# Mutating a nanobody against ribosomal protein bS6

The target was small ribosomal subunit protein bS6 from the Microgenomates group.

Target sequence: MRDYELTLVISPDLGSEETKTLLTKIKKIVEEPKGKVTKTNEWGRKDLAYPIAKKQVGYFVLLEINLPEDQPKEIERKLKLEEGILRFLLVKAEKPASAKVKANKGGENVSQVFK

Starting nanobody, numbered sequentially: EVQLVESGGGLVQPGGSLRLSCAASGFTVNNYPMAWFRQAPGKEREGVSGIFSYFGLIYYADSVKGRFTISSDNAKNTVYLQMNSLRPEDTAVYYCARLTLRGFDLLNVNNVLYWGKGTLVTVSS

This is the structural model for those sequences.
Amino acid sequence: MRDYELTLVISPDLGSEETKTLLTKIKKIVEEPKGKVTKTNEWGRKDLAYPIAKKQVGYFVLLEINLPEDQPKEIERKLKLEEGILRFLLVKAEKPASAKVKANKGGENVSQVFK
Amino acid sequence: EVQLVESGGGLVQPGGSLRLSCAASGFTVNNYPMAWFRQAPGKEREGVSGIFSYFGLIYYADSVKGRFTISSDNAKNTVYLQMNSLRPEDTAVYYCARLTLRGFDLLNVNNVLYWGKGTLVTVSS
């Protein structure tokens, strides 16, 4: 079992009830192979800098999920069949944002740079 | 290993332009939220602009909107910040960053997982 982050762009043409029905179906897709949706974050409508499936707006949802490690590709296959999902991305979860990770010593003291 | 390497900083006169580059390795920039942050002496690090290319999302801080343009080149795995009409207030160290997906605010410093080393931009006569 591993933690994953599933980002979804849902069609803006779906009404509130249709969106709820789609999210329930996505949850069942995750749960069928013994997965769990641990958190749902509905970020709502966002303007797109370029069209996705000819839409200028997308409805964004982030699902934090727990899956058997052999299931991500099958989940992705099933999600591709859903017409209401314009785009999605399933990635392994990384450390929580509160546990910052240093890279390339990018946290140098700014005062030293301006001397 | 995730690495972010900024370049393109320098000294420029007010009203001038610079283009910053962030070369990324260890991941595909298209698939992650990326942003530029900046920090002036004695001030907190602040978000400047963010991009999540795969989902077509672009954001700007109000202070730079209309003057700065963020973009990416997926073939070069590089994020750019075109800075026009530069002002003395834009003087700062500029940092490239990769953000967590768990926070949607691309300009929030608390959502950063990886920082670049920074590149200095000085806007002065």

All structures and effects described here were computed, and none was checked by experiment.

## Step 1

F55I, in CDR2, was predicted to weaken binding. The binder's Phe55 had rested against target Thr7, Val9, Phe60, Arg87, Phe88 and Leu89, whereas isoleucine reached only Thr7, Val9 and Phe60. A broad ring probably spanned these strands better than a short, branched chain. The starting design remained the running best.

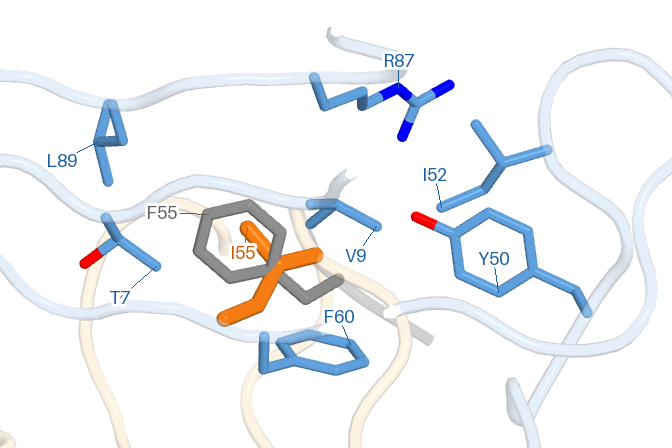
F55I near target Thr7, Val9, Phe60 and Leu89, with the old side chain gray, the new one orange and target residues blue. The close-ups each come from a single predicted structure, whose polar contacts are dashed; the text follows the consensus of the predictions, so the two can differ.

## Step 2

Y54L, F55P and G56A together made predicted binding much weaker and were dropped. In the binder, Leu54 lost tyrosine's hydrogen bond to the backbone of target Phe88, Pro55 retained only target Thr7 and Phe60, and Ala56 settled against target Leu48 and Tyr50. The pose also shifted. Losing the ring at 55 was a plausible cause, though not an isolated one.

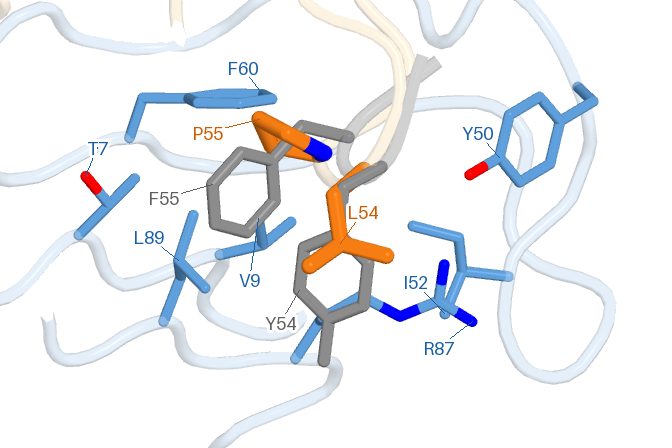
F55P and Y54L beside target Thr7, Phe60, Arg87 and Leu89.

## Step 3

With Y32V (CDR1), Y59L (CDR2) and N110D (CDR3), computed binding went down, so none was kept. The original residues had only grazed the target, and their replacements made no lasting contact. The binder's Arg102 also lost its salt bridges to target Glu5 and Glu64, suggesting an indirect effect on CDR3 that could not be assigned to any one mutation.

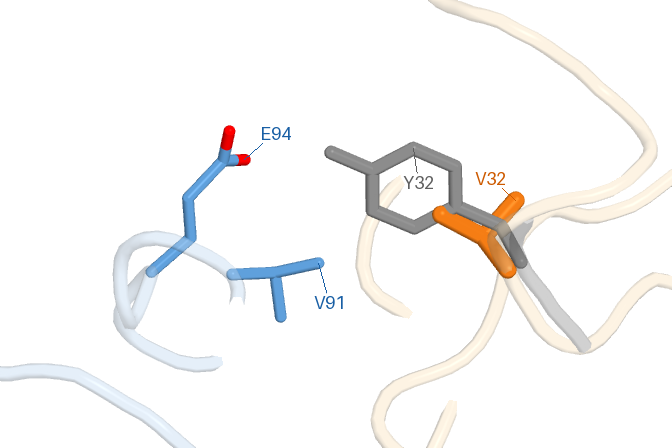
Y32V with target Val91 and Glu94.

## Step 4

Y54D was predicted to be severely damaging and was discarded. The binder's tyrosine had lain along target Arg87 and Leu89 and hydrogen-bonded to the Phe88 backbone. Aspartate kept only its main-chain bond to Arg87, forming no salt bridge with it. It was probably too short and too polar to cover this surface.

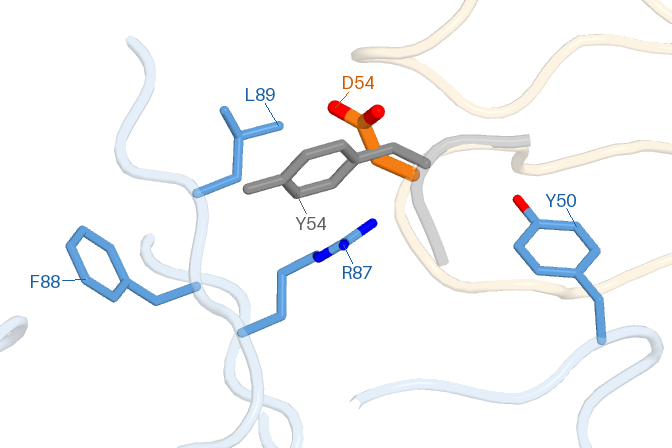
Y54D among target Tyr50, Arg87, Phe88 and Leu89.

## Step 5

F55W, with T100Y and N110W in CDR3, was predicted to weaken binding greatly. The complex could no longer be modelled reliably, leaving no new contacts to interpret. All three mutations added bulk, so crowding was conceivable, but the responsible site was unclear. The running best was unchanged.

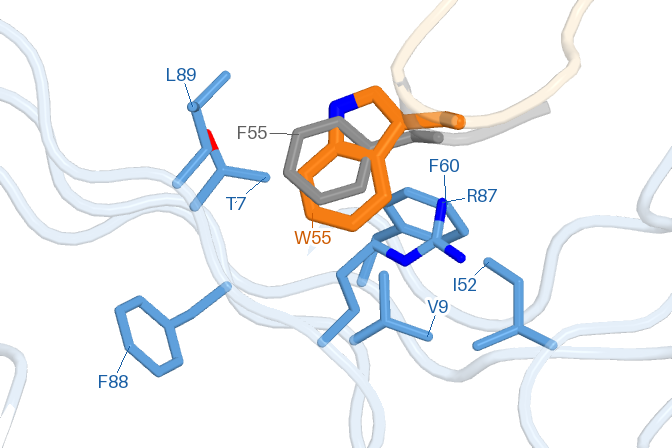
F55W with target Thr7, Val9, Phe60 and Leu89.

## Step 6

Predicted binding was weaker with Y114L in CDR3. The binder's Tyr114 had hydrogen-bonded to target Glu94, while leucine, which has no hydroxyl, found no stable partner. That polar contact appeared to be worth having, and tyrosine stayed.

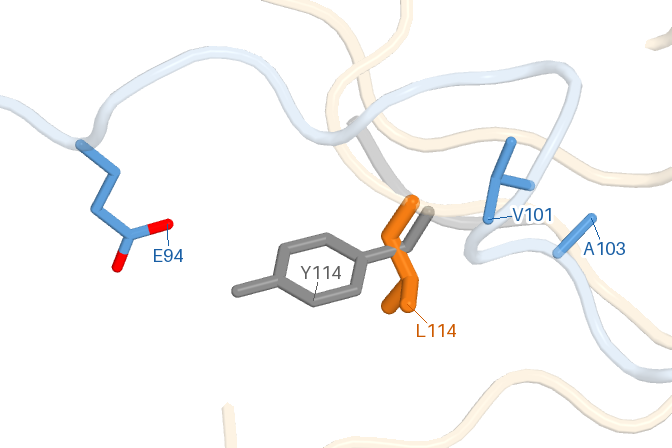
Y114L near target Glu94, Val101 and Ala103.

## Step 7

G103I, in CDR3, left computed binding essentially unchanged and was not adopted. Glycine had brushed target Trp43, and isoleucine made no persistent contact, while the binder's Leu101 traded target Glu5 for Trp43. The extra hydrophobic bulk seemed to have nothing to bury itself against.

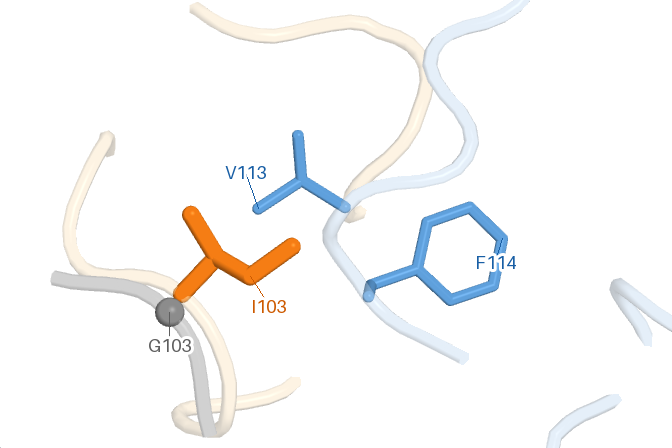
G103I shown with target Val113 and Phe114.

## Step 8

Y54W was predicted to be tolerated, without displacing the running best. Like tyrosine, tryptophan covered target Arg87 and Leu89 and hydrogen-bonded to the Phe88 backbone, which probably explained the tolerance. The main-chain bond to target Tyr50 disappeared and the pose moved, breaking some framework contacts with target Val110 and Phe114 at little apparent cost.

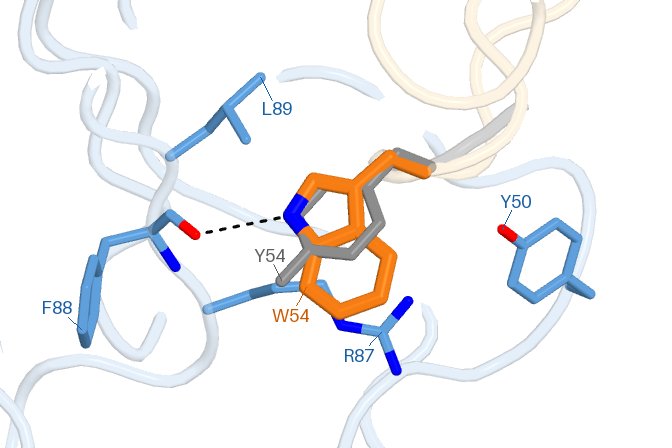
Y54W beside target Tyr50, Arg87, Phe88 and Leu89.

## Step 9

V112D, in CDR3, lowered computed binding and was set aside. Valine had had no regular partner, whereas aspartate formed a salt bridge with target Lys100. The pose shifted and framework contacts with target Val110 and Phe114 were lost, but the same losses had been tolerated in step 8. The contacts therefore did not explain the decline.

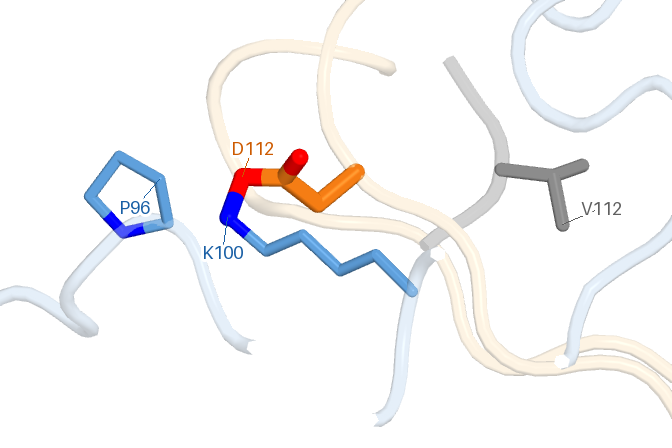
V112D near target Pro96 and Lys100, with the old binder superimposed on the new pose.

## Step 10

G56A on its own was predicted to strengthen binding, giving a new running best. Alanine preserved glycine's main-chain hydrogen bond with target Ala49 and added contacts with target Leu48, Tyr50 and Ile52. Its methyl group probably filled a small hydrophobic hollow, outweighing lost hydrogen bonds to Tyr50. Farther away, the binder's Tyr114 gained contact with target Ala99. In step 2, the accompanying mutations had evidently masked this benefit.

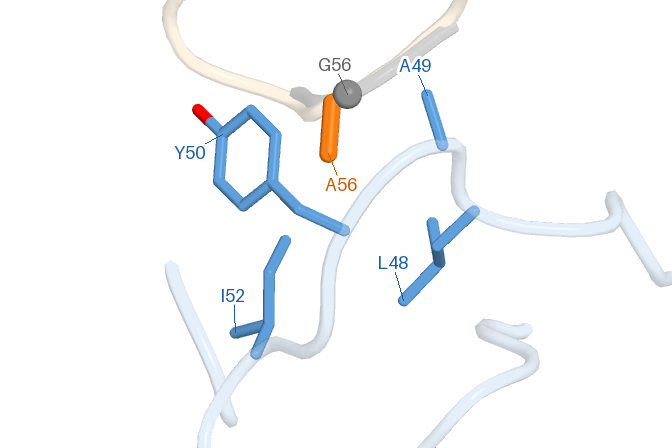
G56A against target Leu48, Ala49, Tyr50 and Ile52.

## Step 11

Computed binding fell sharply with F55S, which was not retained. Of the whole target patch beneath the binder's phenylalanine, serine touched only Phe60. Isoleucine had kept more of that patch and cost less, supporting the idea that nonpolar coverage mattered here.

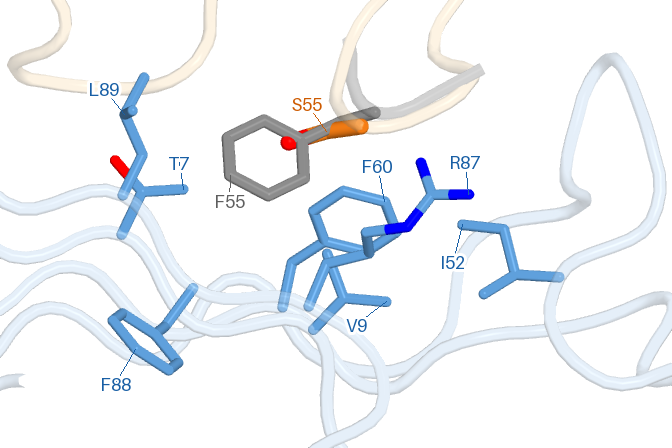
F55S with target Thr7, Val9, Phe60 and Leu89.

## Step 12

Y54R was predicted to be roughly neutral, so the running best kept its tyrosine. Arginine no longer lay along target Arg87, but it maintained the main-chain bond to that residue, the contact with Leu89 and the hydrogen bond to the Phe88 backbone. Reach and a hydrogen-bond donor, shared with tyrosine and tryptophan, seemed more important than aromaticity.

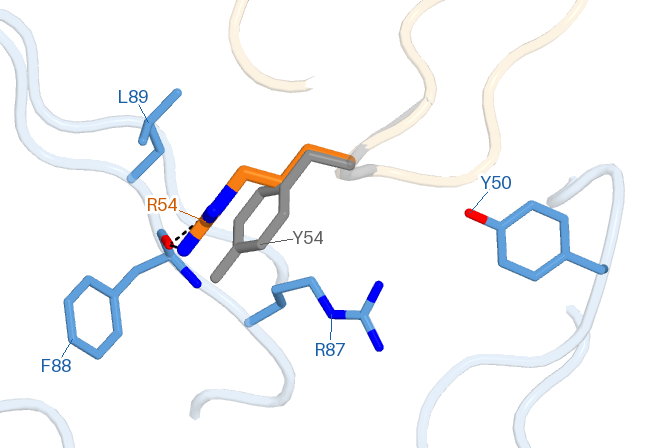
Y54R beside target Tyr50, Arg87, Phe88 and Leu89.

## Step 13

The combination of A56G, R102S and G103Y was predicted to be damaging and was dropped. Reverting to glycine removed the methyl contacts with target Leu48, Tyr50 and Ile52. In CDR3, Ser102 replaced arginine's salt bridges to target Glu5 and Glu64 with a hydrogen bond to Glu5, while Tyr103 only skimmed target Lys39 and Trp43. Given step 10, the reversion probably contributed.

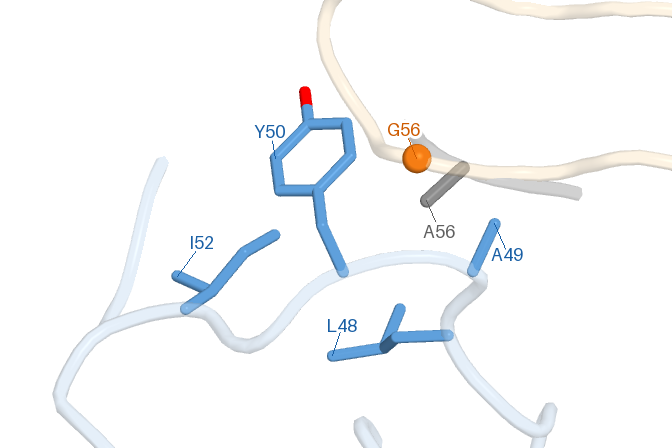
A56G near target Leu48, Ala49, Tyr50 and Ile52.

## Step 14

Y59P made predicted binding weaker, and the running best stood. Only a glancing contact with target Lys46 disappeared, which hardly explained the result. Proline may have disturbed the binder's strand leading out of CDR2, although leucine here had also belonged to an unfavorable set.

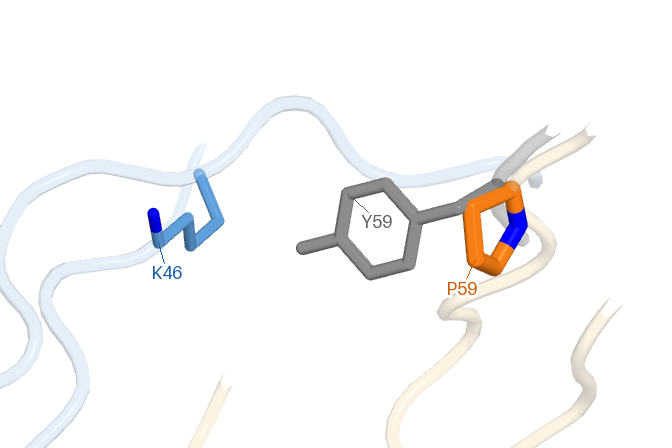
Y59P with target Lys46.

## Step 15

F52W, Y54R and G103E together were predicted to be advantageous, and all entered the running best. In CDR2, Phe52 had contacted target Leu89, whereas Trp52 lay against Thr7 and Trp43. The binder's Arg54 behaved as in step 12, and its Glu103 only brushed target Trp43. Since Y54R alone had been neutral, the gain probably involved the larger ring, the glutamate or an interplay among the mutations.

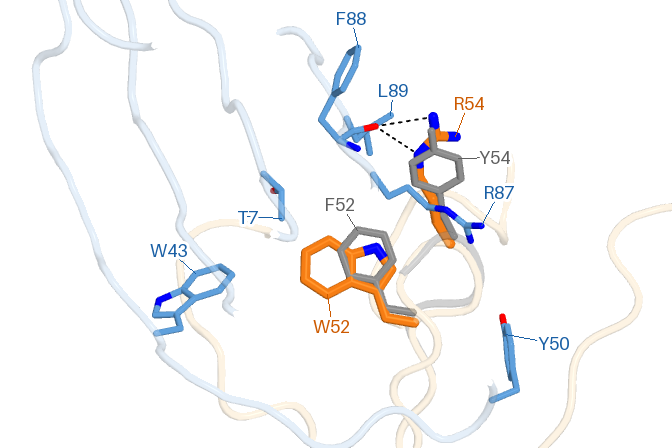
Y54R and F52W with target Thr7, Trp43, Arg87, Phe88 and Leu89.

## Step 16

Computed binding went up with P33K in CDR1, which was carried forward. Proline had made no sustained contact and lysine only grazed target Trp43, so direct contacts offered little explanation. Replacing proline may have let the loops settle differently: the binder's Leu113 gained contact with target Glu94, while its Leu101 left target Glu5.

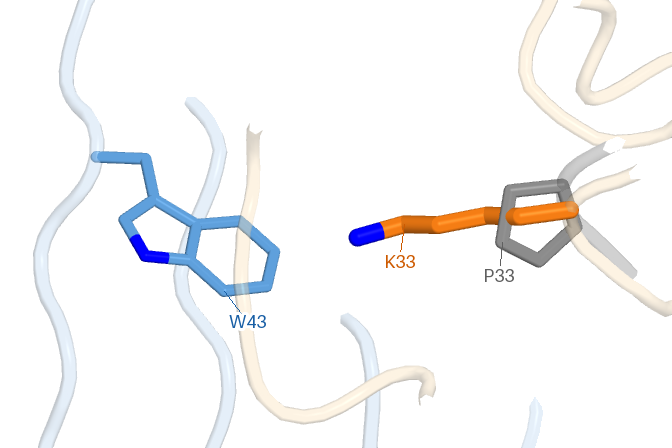
P33K near target Trp43.

## Step 17

R102T, in CDR3, was predicted to be tolerated but brought no clear gain, and arginine stayed. Threonine gave up the salt bridges to target Glu5 and Glu64 yet still sat against Glu5, Leu62 and Glu64. Occupying this spot apparently mattered more than pairing charges.

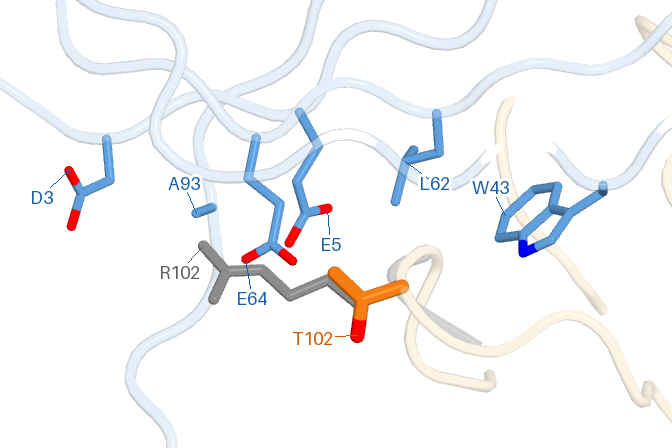
R102T with target Glu5, Trp43, Leu62 and Glu64.

## What the predictions favor

The best design came from step 16 and carried P33K, F52W, Y54R, G56A and G103E. Its interface was modelled with confidence, and its predicted binding was much stronger than at the start.

Final sequence: EVQLVESGGGLVQPGGSLRLSCAASGFTVNNYKMAWFRQAPGKEREGVSGIWSRFALIYYADSVKGRFTISSDNAKNTVYLQMNSLRPEDTAVYYCARLTLREFDLLNVNNVLYWGKGTLVTVSS

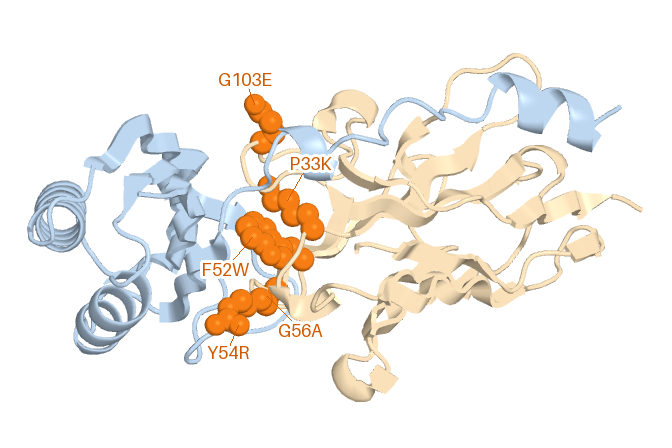
The final complex, with the target pale blue, the binder pale orange and side chains that differ from the start as orange spheres.

The predictions placed the core of the interface in CDR2. They favored phenylalanine at binder position 55, spanning the target's strands around Thr7, Val9, Phe60 and Leu89, and alanine at 56, tucked against target Leu48, Tyr50 and Ile52. Position 54 suited a long hydrogen-bond donor (tyrosine, tryptophan or arginine) able to reach the target's Phe88 backbone and Leu89. In CDR3, tyrosine at 114 was preferred to leucine opposite target Glu94, while 102 accepted arginine or threonine. The binder's Lys33 helped for unclear reasons, and its Trp52 and Glu103 were supported only as part of a group.

The predictions argued against smaller side chains at 55, aspartate at 54 or 112, and proline at 59. Salt bridges were a poor guide, since a new one accompanied weaker computed binding and existing ones could be removed with little effect.